Researcher: A loop tryptophan stands out at this site on the target, a Bacillota protein containing a transcriptional regulator AbiEi antitoxin N-terminal domain.

The target sequence is: MTKFEEIDKLLEQNDGYLFSKDVEKAGISRTYLASYVKERGLEKVSKGIYISPDTWKDELYILQLRYPKVIFSGETALYLHEMIDREYSQITVTVPPRFNRTRLLSEGIVIRQAQETSYNLGITELQTNFGNTVRVYDVEKTICDLVKLRGKIEVQHYQTAIKSYMRRKDKDLTRLLKYAETLKIRDEIMKYIEVMV

The starting 76-residue minibinder is: GEREAAMASIRIQIHALKKENRVLDKRQAKAYKEFMETGSDKRIKELFEELAEIRAAKFALQRARLVLKKQLDELS

In silico complex, binder last:
């Protein structure tokens, strides 16, 4: 098998994404990779990440590959969980303490910086519409975050999300209240639950 | 046969949508650069509206792609 054929396999295995780390692990030089990228017409979408010309660019997946510590939150999480009917206008992420926000801000990303306890609470995975796995806050954490931020977003927006949550078959009210306790918003969460009963 | 011809047609349509999305990617990058560089409140508001329009257009392309991808999967 030629080195180009080895890289063809890596590209296919990752659905049209090519990672220079995987090429390096296969024992293939950077010179061969550069020749392959030119010969096959790959697009560089980030440092060490290439995409075939026929593969659709998955913005959420690529963003999280570039910044592994961002977790999708807010309206982006609501969209990913199908808890609202509208599409987000800006990608919303949460980042840990001391994360350098400058590059994300220059890309028009809505950034929420959380303390370590909140940042680590409720992280789950799901597939984007392109089939790529991304990290996002689970539905319960997303609801808690919305209640915490209620004065900074449209009232109808978070009420719609809370109603959608209460109709879910997979809702976990024990987890919701446990998160609310940890985040010190239990009373606020209970008020919304009582109104929706 | 007919099945393979239908699949090829769907792949061509998906490729066309990707080309449209690439144009929107370039517009988006240009708009974000100007958004971060301008000091004009009026220009910031105009760019925010343009960025929202670009995002909506990109979502429309993504929805069209999902329909085509589902059709392709059903033929596979």
């Amino acid at each position: 098998m030629t080195k180009f054929e080895e890289i063809d396999k890596l590209l296919e295995q990752n659905d049209g994404y090519l990672f220079s780390k995987d090429v390096e692990k296969a024992g293939i030089s950077r010179t061969y990779l550069a020749s392959y990228v030119k010969e096959r017409g790959l697009e560089k979408v980030s440092k060490g990440i290439y995409i075939s010309p026929d593969t659709w660019k998955d913005e959420l997946y690529i963003l999280q590959l570039r910044y592994p510590k961002v977790i999708f939150s807010g309206e982006t999480a609501l969209y990913l969980h199908e808890m609202i009917d509208r599409e987000y206008s800006q990608i919303t992420v949460t980042v840990p303490p001391r994360f350098n926000r400058t590059r994300l801000l220059s890309e028009g990303i809505v950034i929420r910086q959380a303390q370590e306890t909140s940042y680590n609470l409720g992280i789950t995975e799901l597939q984007t519409n392109f089939g790529n796995t991304v990290r996002v806050y689970d539905v319960e954490k997303t609801i808690c975050d919305l209640v915490k931020l209620r004065g900074k977003i449209e009232v109808q927006h978070y009420q719609t999300a809370i109603k959608s949550y209460m109709r879910r078959k997979d809702k976990d009210l024990t987890r919701l209240l446990k998160y609310a306790e940890t985040l010190k918003i239990r009373d606020e969460i209970m008020k919304y639950i009582e109104v929706m009963v | 046969g007919e099945r393979e011809a239908a699949m090829a047609s769907i792949r061509i349509q998906i490729h066309a949508l990707k080309k449209e999305n690439r144009v929107l990617d370039k517009r988006q990058a240009k708009a974000y650069k100007e958004f971060m560089e301008t000091g004009s409140d009026k220009r910031i508001k105009e760019l925010f509206e343009e960025l929202a329009e670009i995002r909506a257009a990109k979502f429309a392309l993504q929805r069209a792609r999902l329909v085509l991808k589902k059709q392709l999967d059903e033929l596979s």

How do they meet?

Modeller: Two binder helices surround that tryptophan, W56, with L17 and K18 and N21 from the first, and L61 and R65 from the second. All structures and binding outcomes here are computed predictions, not measurements.

Researcher: The first step is R22K. In the binder's first helix, R22 hydrogen-bonds to the backbone of target P53. What happens?

Modeller: The predicted effect is positive, and this becomes the working design. K22 forms a salt bridge with target E43, a charge pair that may be worth more than the old hydrogen bond.

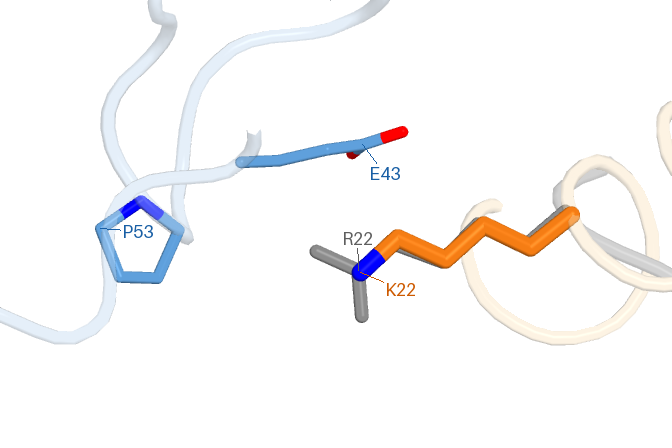
R22K with target E43 and P53, showing the old side chain in gray, the new in orange and target residues in blue. The close-ups each come from a single predicted structure, whose polar contacts are dashed; the text follows the consensus of the predictions, so the two can differ.

Researcher: What about L17A+R63V? L17 lies against target W56, and R63 pairs with target E87.

Modeller: It ranks far lower, with no reliable bound arrangement. Less cover for the tryptophan, a lost charge pair, or both could be responsible.

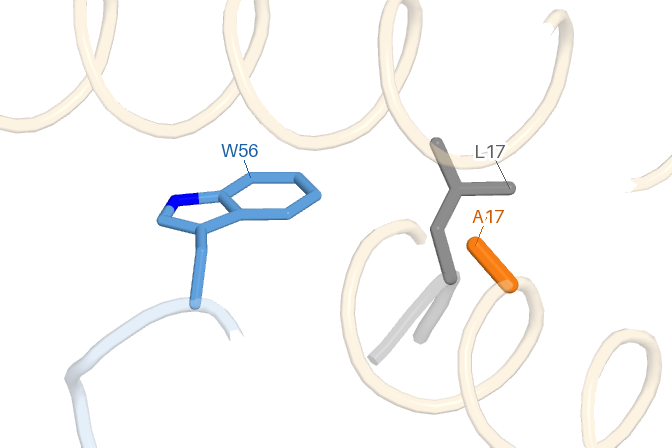
L17A beside target W56.

Researcher: N21I+R65I changes two neighbours of target W56, with R65 also touching target F130.

Modeller: That variant is much less likely to bind, by the model, and its placement is uncertain. Isoleucine branches near the backbone and may fit poorly at either position.

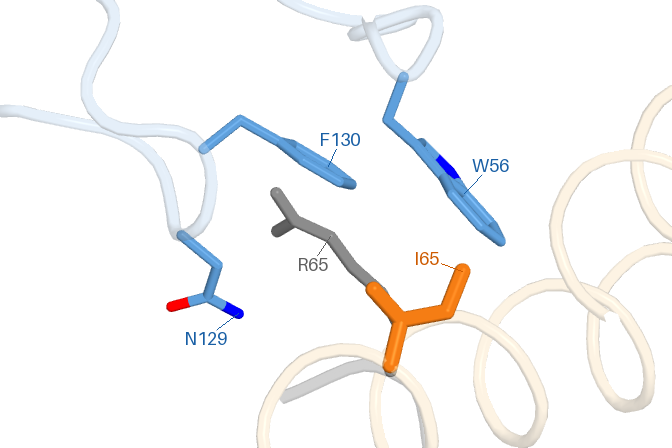
R65I overlaid on the earlier pose, with target W56, N129 and F130.

Researcher: And R55Q? In the second helix, R55 forms a salt bridge with target E59 and touches target S89.

Modeller: It is predicted to weaken binding greatly, and no convincing complex emerges. Glutamine lacks the charge for that bridge, which may matter in this particular sequence.

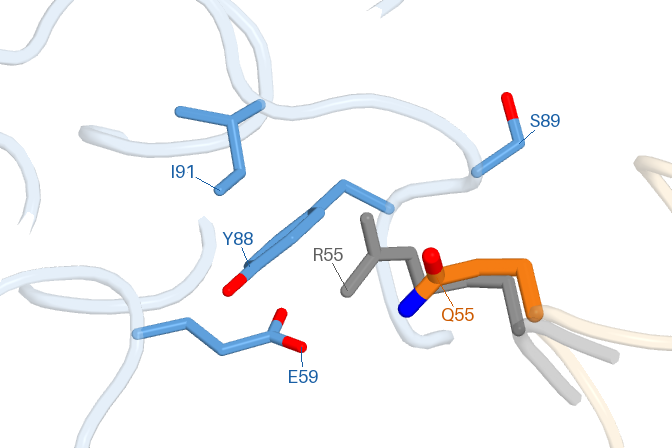
R55Q with target E59, Y88, S89 and I91.

Researcher: F48Y alters a second-helix residue with no consistent target contact.

Modeller: The ranking is essentially unchanged, so F48 stays. Tyrosine makes no steady contact either, so its hydroxyl probably has little to offer here.

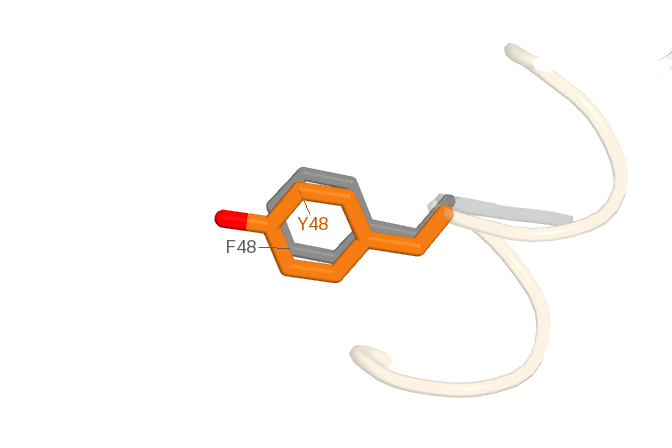
F48Y, with no target residue near enough to draw.

Researcher: How about L17D+F59I? L17 touches target W56, while F59 rests against target Y79, E87 and Y88.

Modeller: The predicted effect is strongly negative, leaving no trustworthy pose. Burying aspartate against tryptophan could be costly, and isoleucine may not span the two tyrosines as a ring does.

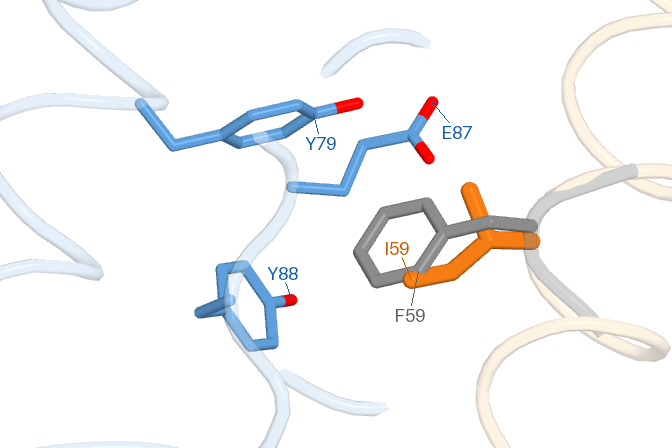
F59I overlaid on the earlier pose, with target Y79, E87 and Y88.

Researcher: Take K18E+M36T. K18 hydrogen-bonds to the target backbone at S52, P53 and T55 and leans on W56. M36 touches target S106.

Modeller: It ranks lower. T36 still meets S106, but E18 keeps only W56. Binder K22 gains a hydrogen bond to the P53 backbone, while binder D25 and K58 lose salt bridges to target K57 and E59. Glutamate cannot donate hydrogen bonds to backbone carbonyls, a plausible cost, though M36T may contribute.

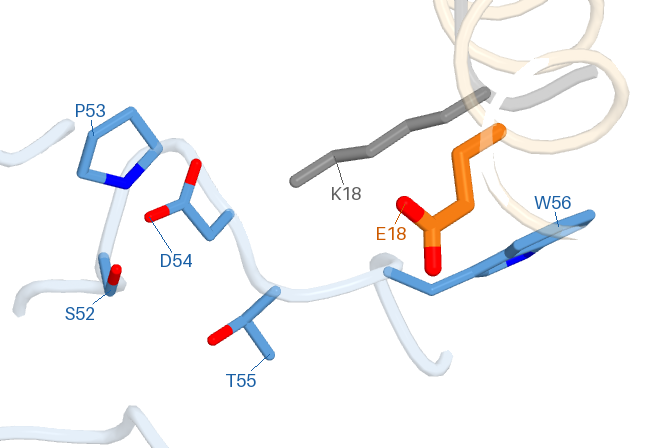
K18E beside the target loop from S52 to W56.

Researcher: What if K18W alone replaces that loop-binding lysine?

Modeller: The variant is predicted to bind more weakly. W18 lies against target P53 and W56 but hydrogen-bonds only to the T55 backbone. Added bulk apparently does not repay the lost bonds.

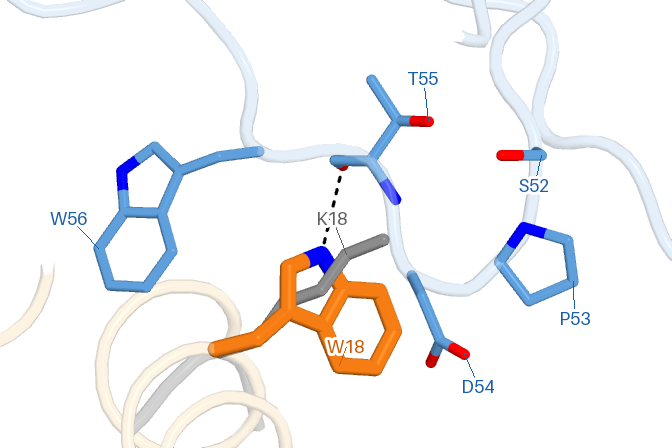
K18W beside the target loop from S52 to W56.

Researcher: Next is S9L+R55F. S9 has no stable target contact, and R55 meets target E59 and S89.

Modeller: This ranks far lower and cannot be placed reliably. Phenylalanine may suit those polar neighbours poorly, but its effect cannot be separated from that of S9L.

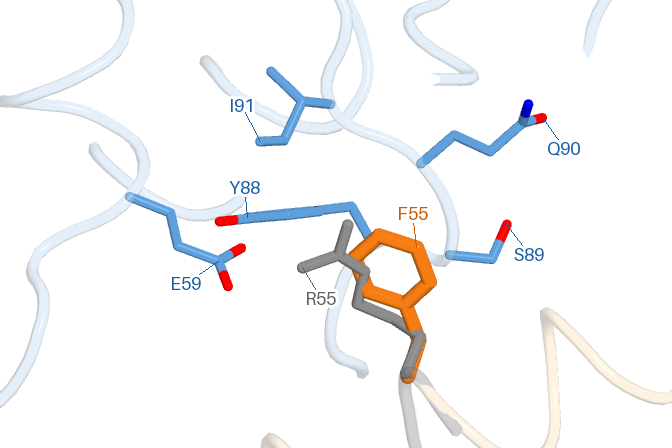
R55F with target E59, Y88, S89, Q90 and I91.

Researcher: And D25M+L61R? D25 pairs with target K57, and L61 sits against target W56.

Modeller: By the model, binding is far less likely, with no clear pose. One edit removes a salt bridge and the other puts charge into a hydrophobic contact, so either could hurt.

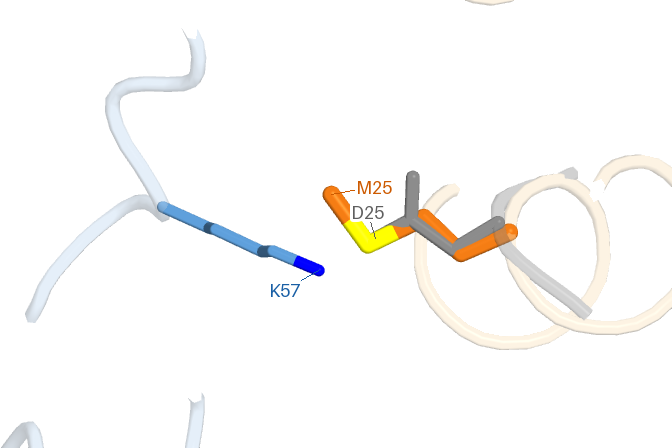
D25M overlaid on the earlier pose, with target K57.

Researcher: N21S+D25P changes first-helix contacts with target W56 and K57, respectively.

Modeller: The pair is predicted to weaken binding sharply, and the bound geometry is unresolved. Proline removes the charge and may distort the helix, while serine may fall short of the tryptophan.

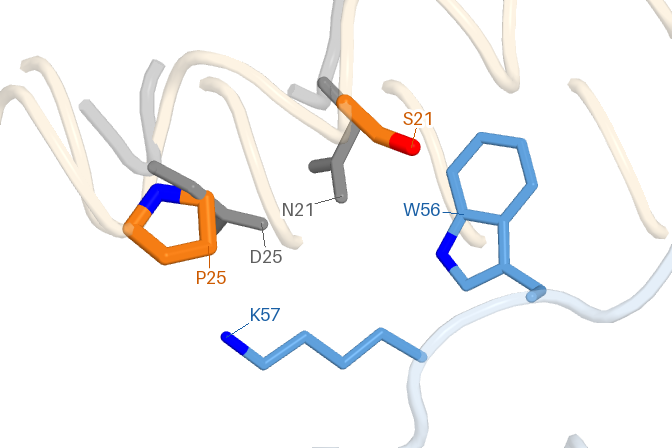
N21S+D25P overlaid on the earlier pose, with target W56 and K57.

Researcher: What about K18Y+R65V? K18 bonds to the target loop's backbone, and R65 touches target W56 and F130.

Modeller: The predicted effect is about neutral, and the working design stays. Y18 lies along target P53 to W56, hydrogen-bonding to the backbone of D54 and W56. V65 keeps only W56. Binder L66 picks up F130, while binder L17 loses W56. Gains and losses may cancel.

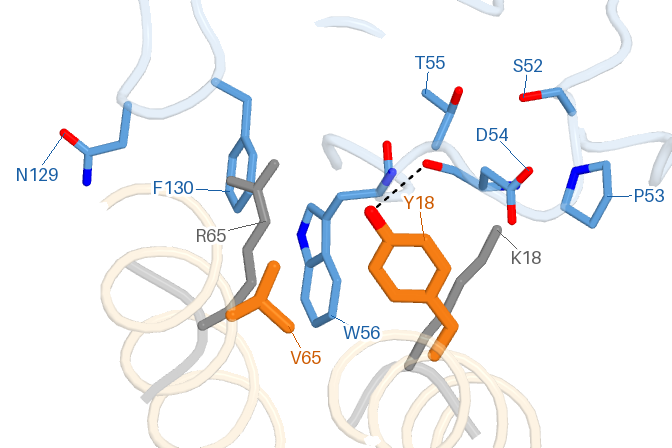
K18Y+R65V with target S52 to W56, N129 and F130.

Researcher: Consider F35I+R55Q. F35, in the first helix, has no steady target contact, while R55 meets target E59 and S89.

Modeller: It is predicted to bind much more tightly, and both edits enter the working design. Q55 keeps S89 without the salt bridge, and I35 makes no steady contact. Since R55Q alone ranks far lower, F35I makes the difference alongside it. The contacts do not explain why, though altered packing within the binder is possible.

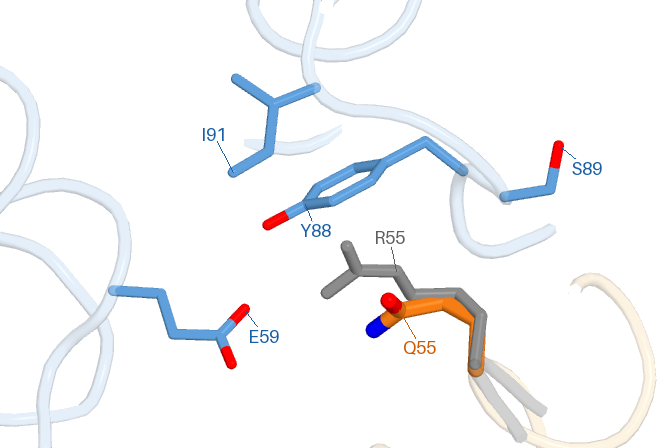
R55Q with target E59, Y88, S89 and I91.

Researcher: Then Q62W? In the second helix, Q62 rests on target F130.

Modeller: The predicted effect is strongly negative, with no dependable pose. Tryptophan may be too large for that space.

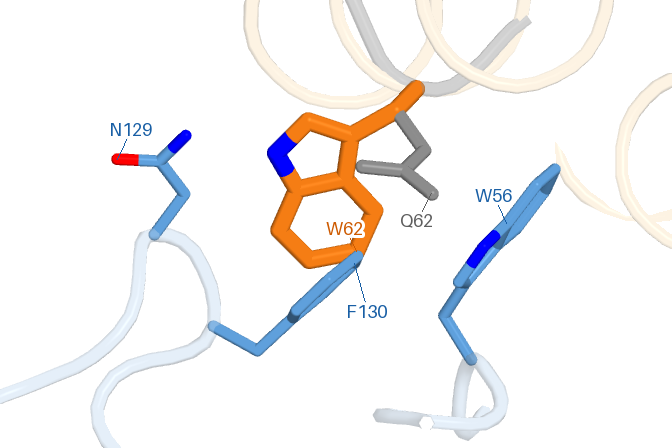
Q62W overlaid on the earlier pose, with target W56, N129 and F130.

Researcher: In A52D+R63Q, A52 has no consistent target contact, and R63 pairs with target E87.

Modeller: That ranks far lower, without a credible complex. Both variants replacing R63 fare badly, suggesting its bridge matters, but each carries another edit. Here aspartate could also destabilize the helix.

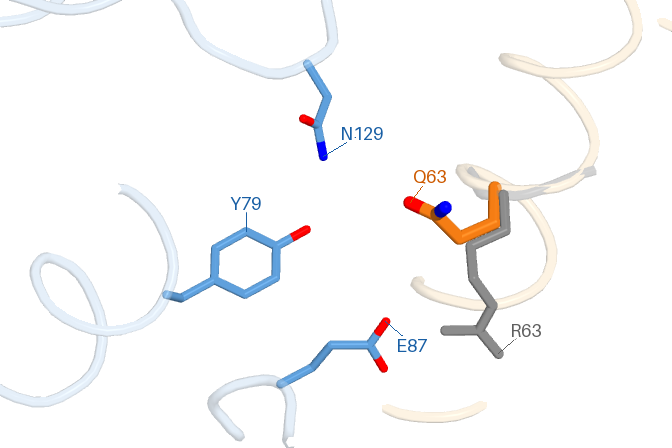
R63Q overlaid on the earlier pose, with target Y79, E87 and N129.

Researcher: How does F48Y+R65Y fare? F48 only grazes target Q90, and R65 lies against target W56 and F130.

Modeller: It is predicted to strengthen binding greatly, and both edits are kept. Y48 still just brushes Q90, while Y65 contacts both aromatic residues. Binder I14, H15 and L66 gain contacts with target D54, P53 and F130, respectively. A ring at 65 plausibly suits its aromatic neighbours. F48Y's earlier neutral result points toward R65Y, but the background differs, so the credit is uncertain.

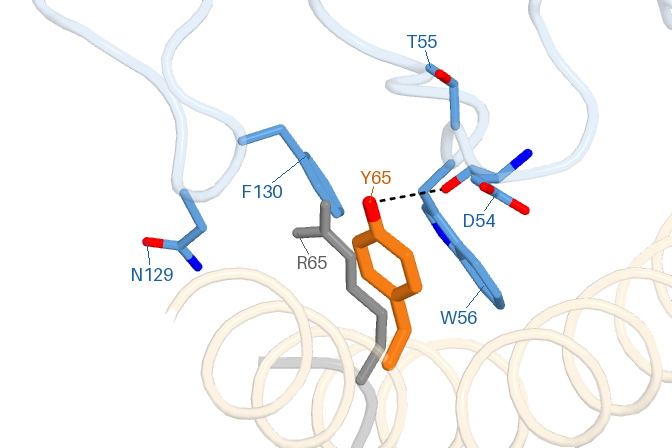
R65Y with target D54, T55, W56, N129 and F130.

Researcher: And N21D+F59Q? N21 touches target W56, and F59 meets target Y79, E87 and Y88.

Modeller: It ranks lower. D21 keeps W56, which binder Q62 now also touches. Q59 hydrogen-bonds to E87 and the Y88 backbone but loses Y79. Those bonds may not replace aromatic packing, and charge beside the tryptophan may also cost something.

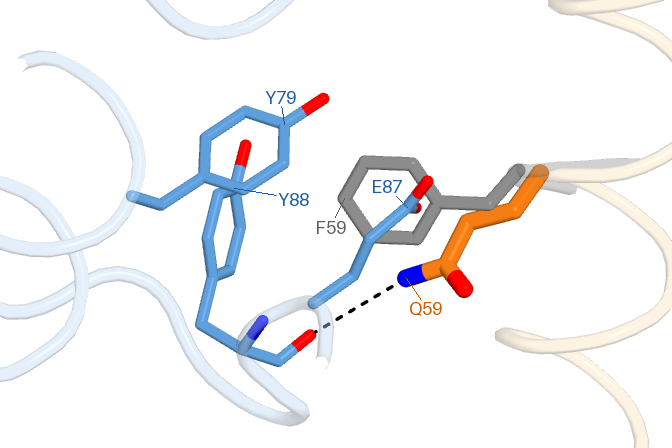
F59Q with target Y79, E87 and Y88.

Researcher: Which design ranks highest overall?

Modeller: The one carrying R22K+F35I+F48Y+R55Q+R65Y, which ranks far higher than the start and has a confidently predicted interface.

Its sequence is: GEREAAMASIRIQIHALKKENKVLDKRQAKAYKEIMETGSDKRIKELYEELAEIQAAKFALQRAYLVLKKQLDELS

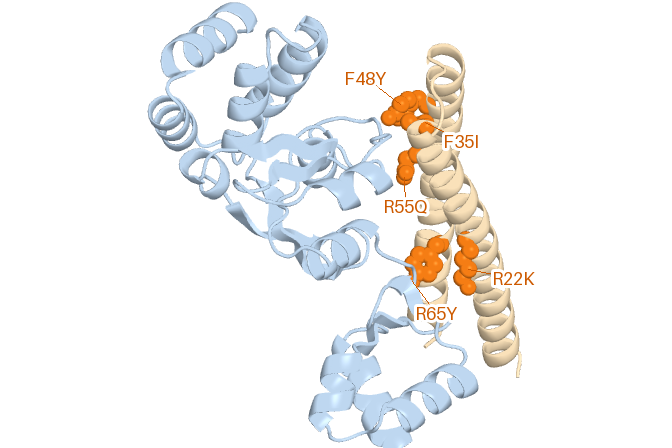
The final complex, with the target pale blue, the binder pale orange and side chains that differ from the start as orange spheres.

Researcher: So what does this target want from a binder?

Modeller: The predictions favor enclosing target W56 with hydrophobic L17 and L61, neutral N21 and aromatic Y65, which also reaches target F130. They favor another ring, F59, against target Y79 and Y88. Binder position 18 seems to need hydrogen bonds to the target loop's backbone, which lysine supplies and tyrosine may too.

Around that core, binder K22, D25, K58 and R63 pair with target E43, K57, E59 and E87, respectively. Glutamine at binder position 55 is favored only together with I35, so residues away from the interface matter as well.

The predictions disfavor acidic or smaller side chains at binder positions 17, 18 and 21, arginine at 61, tryptophan at 18 or 62, and proline within the first helix. Most of those warnings come from paired edits, so they are less certain for any single residue.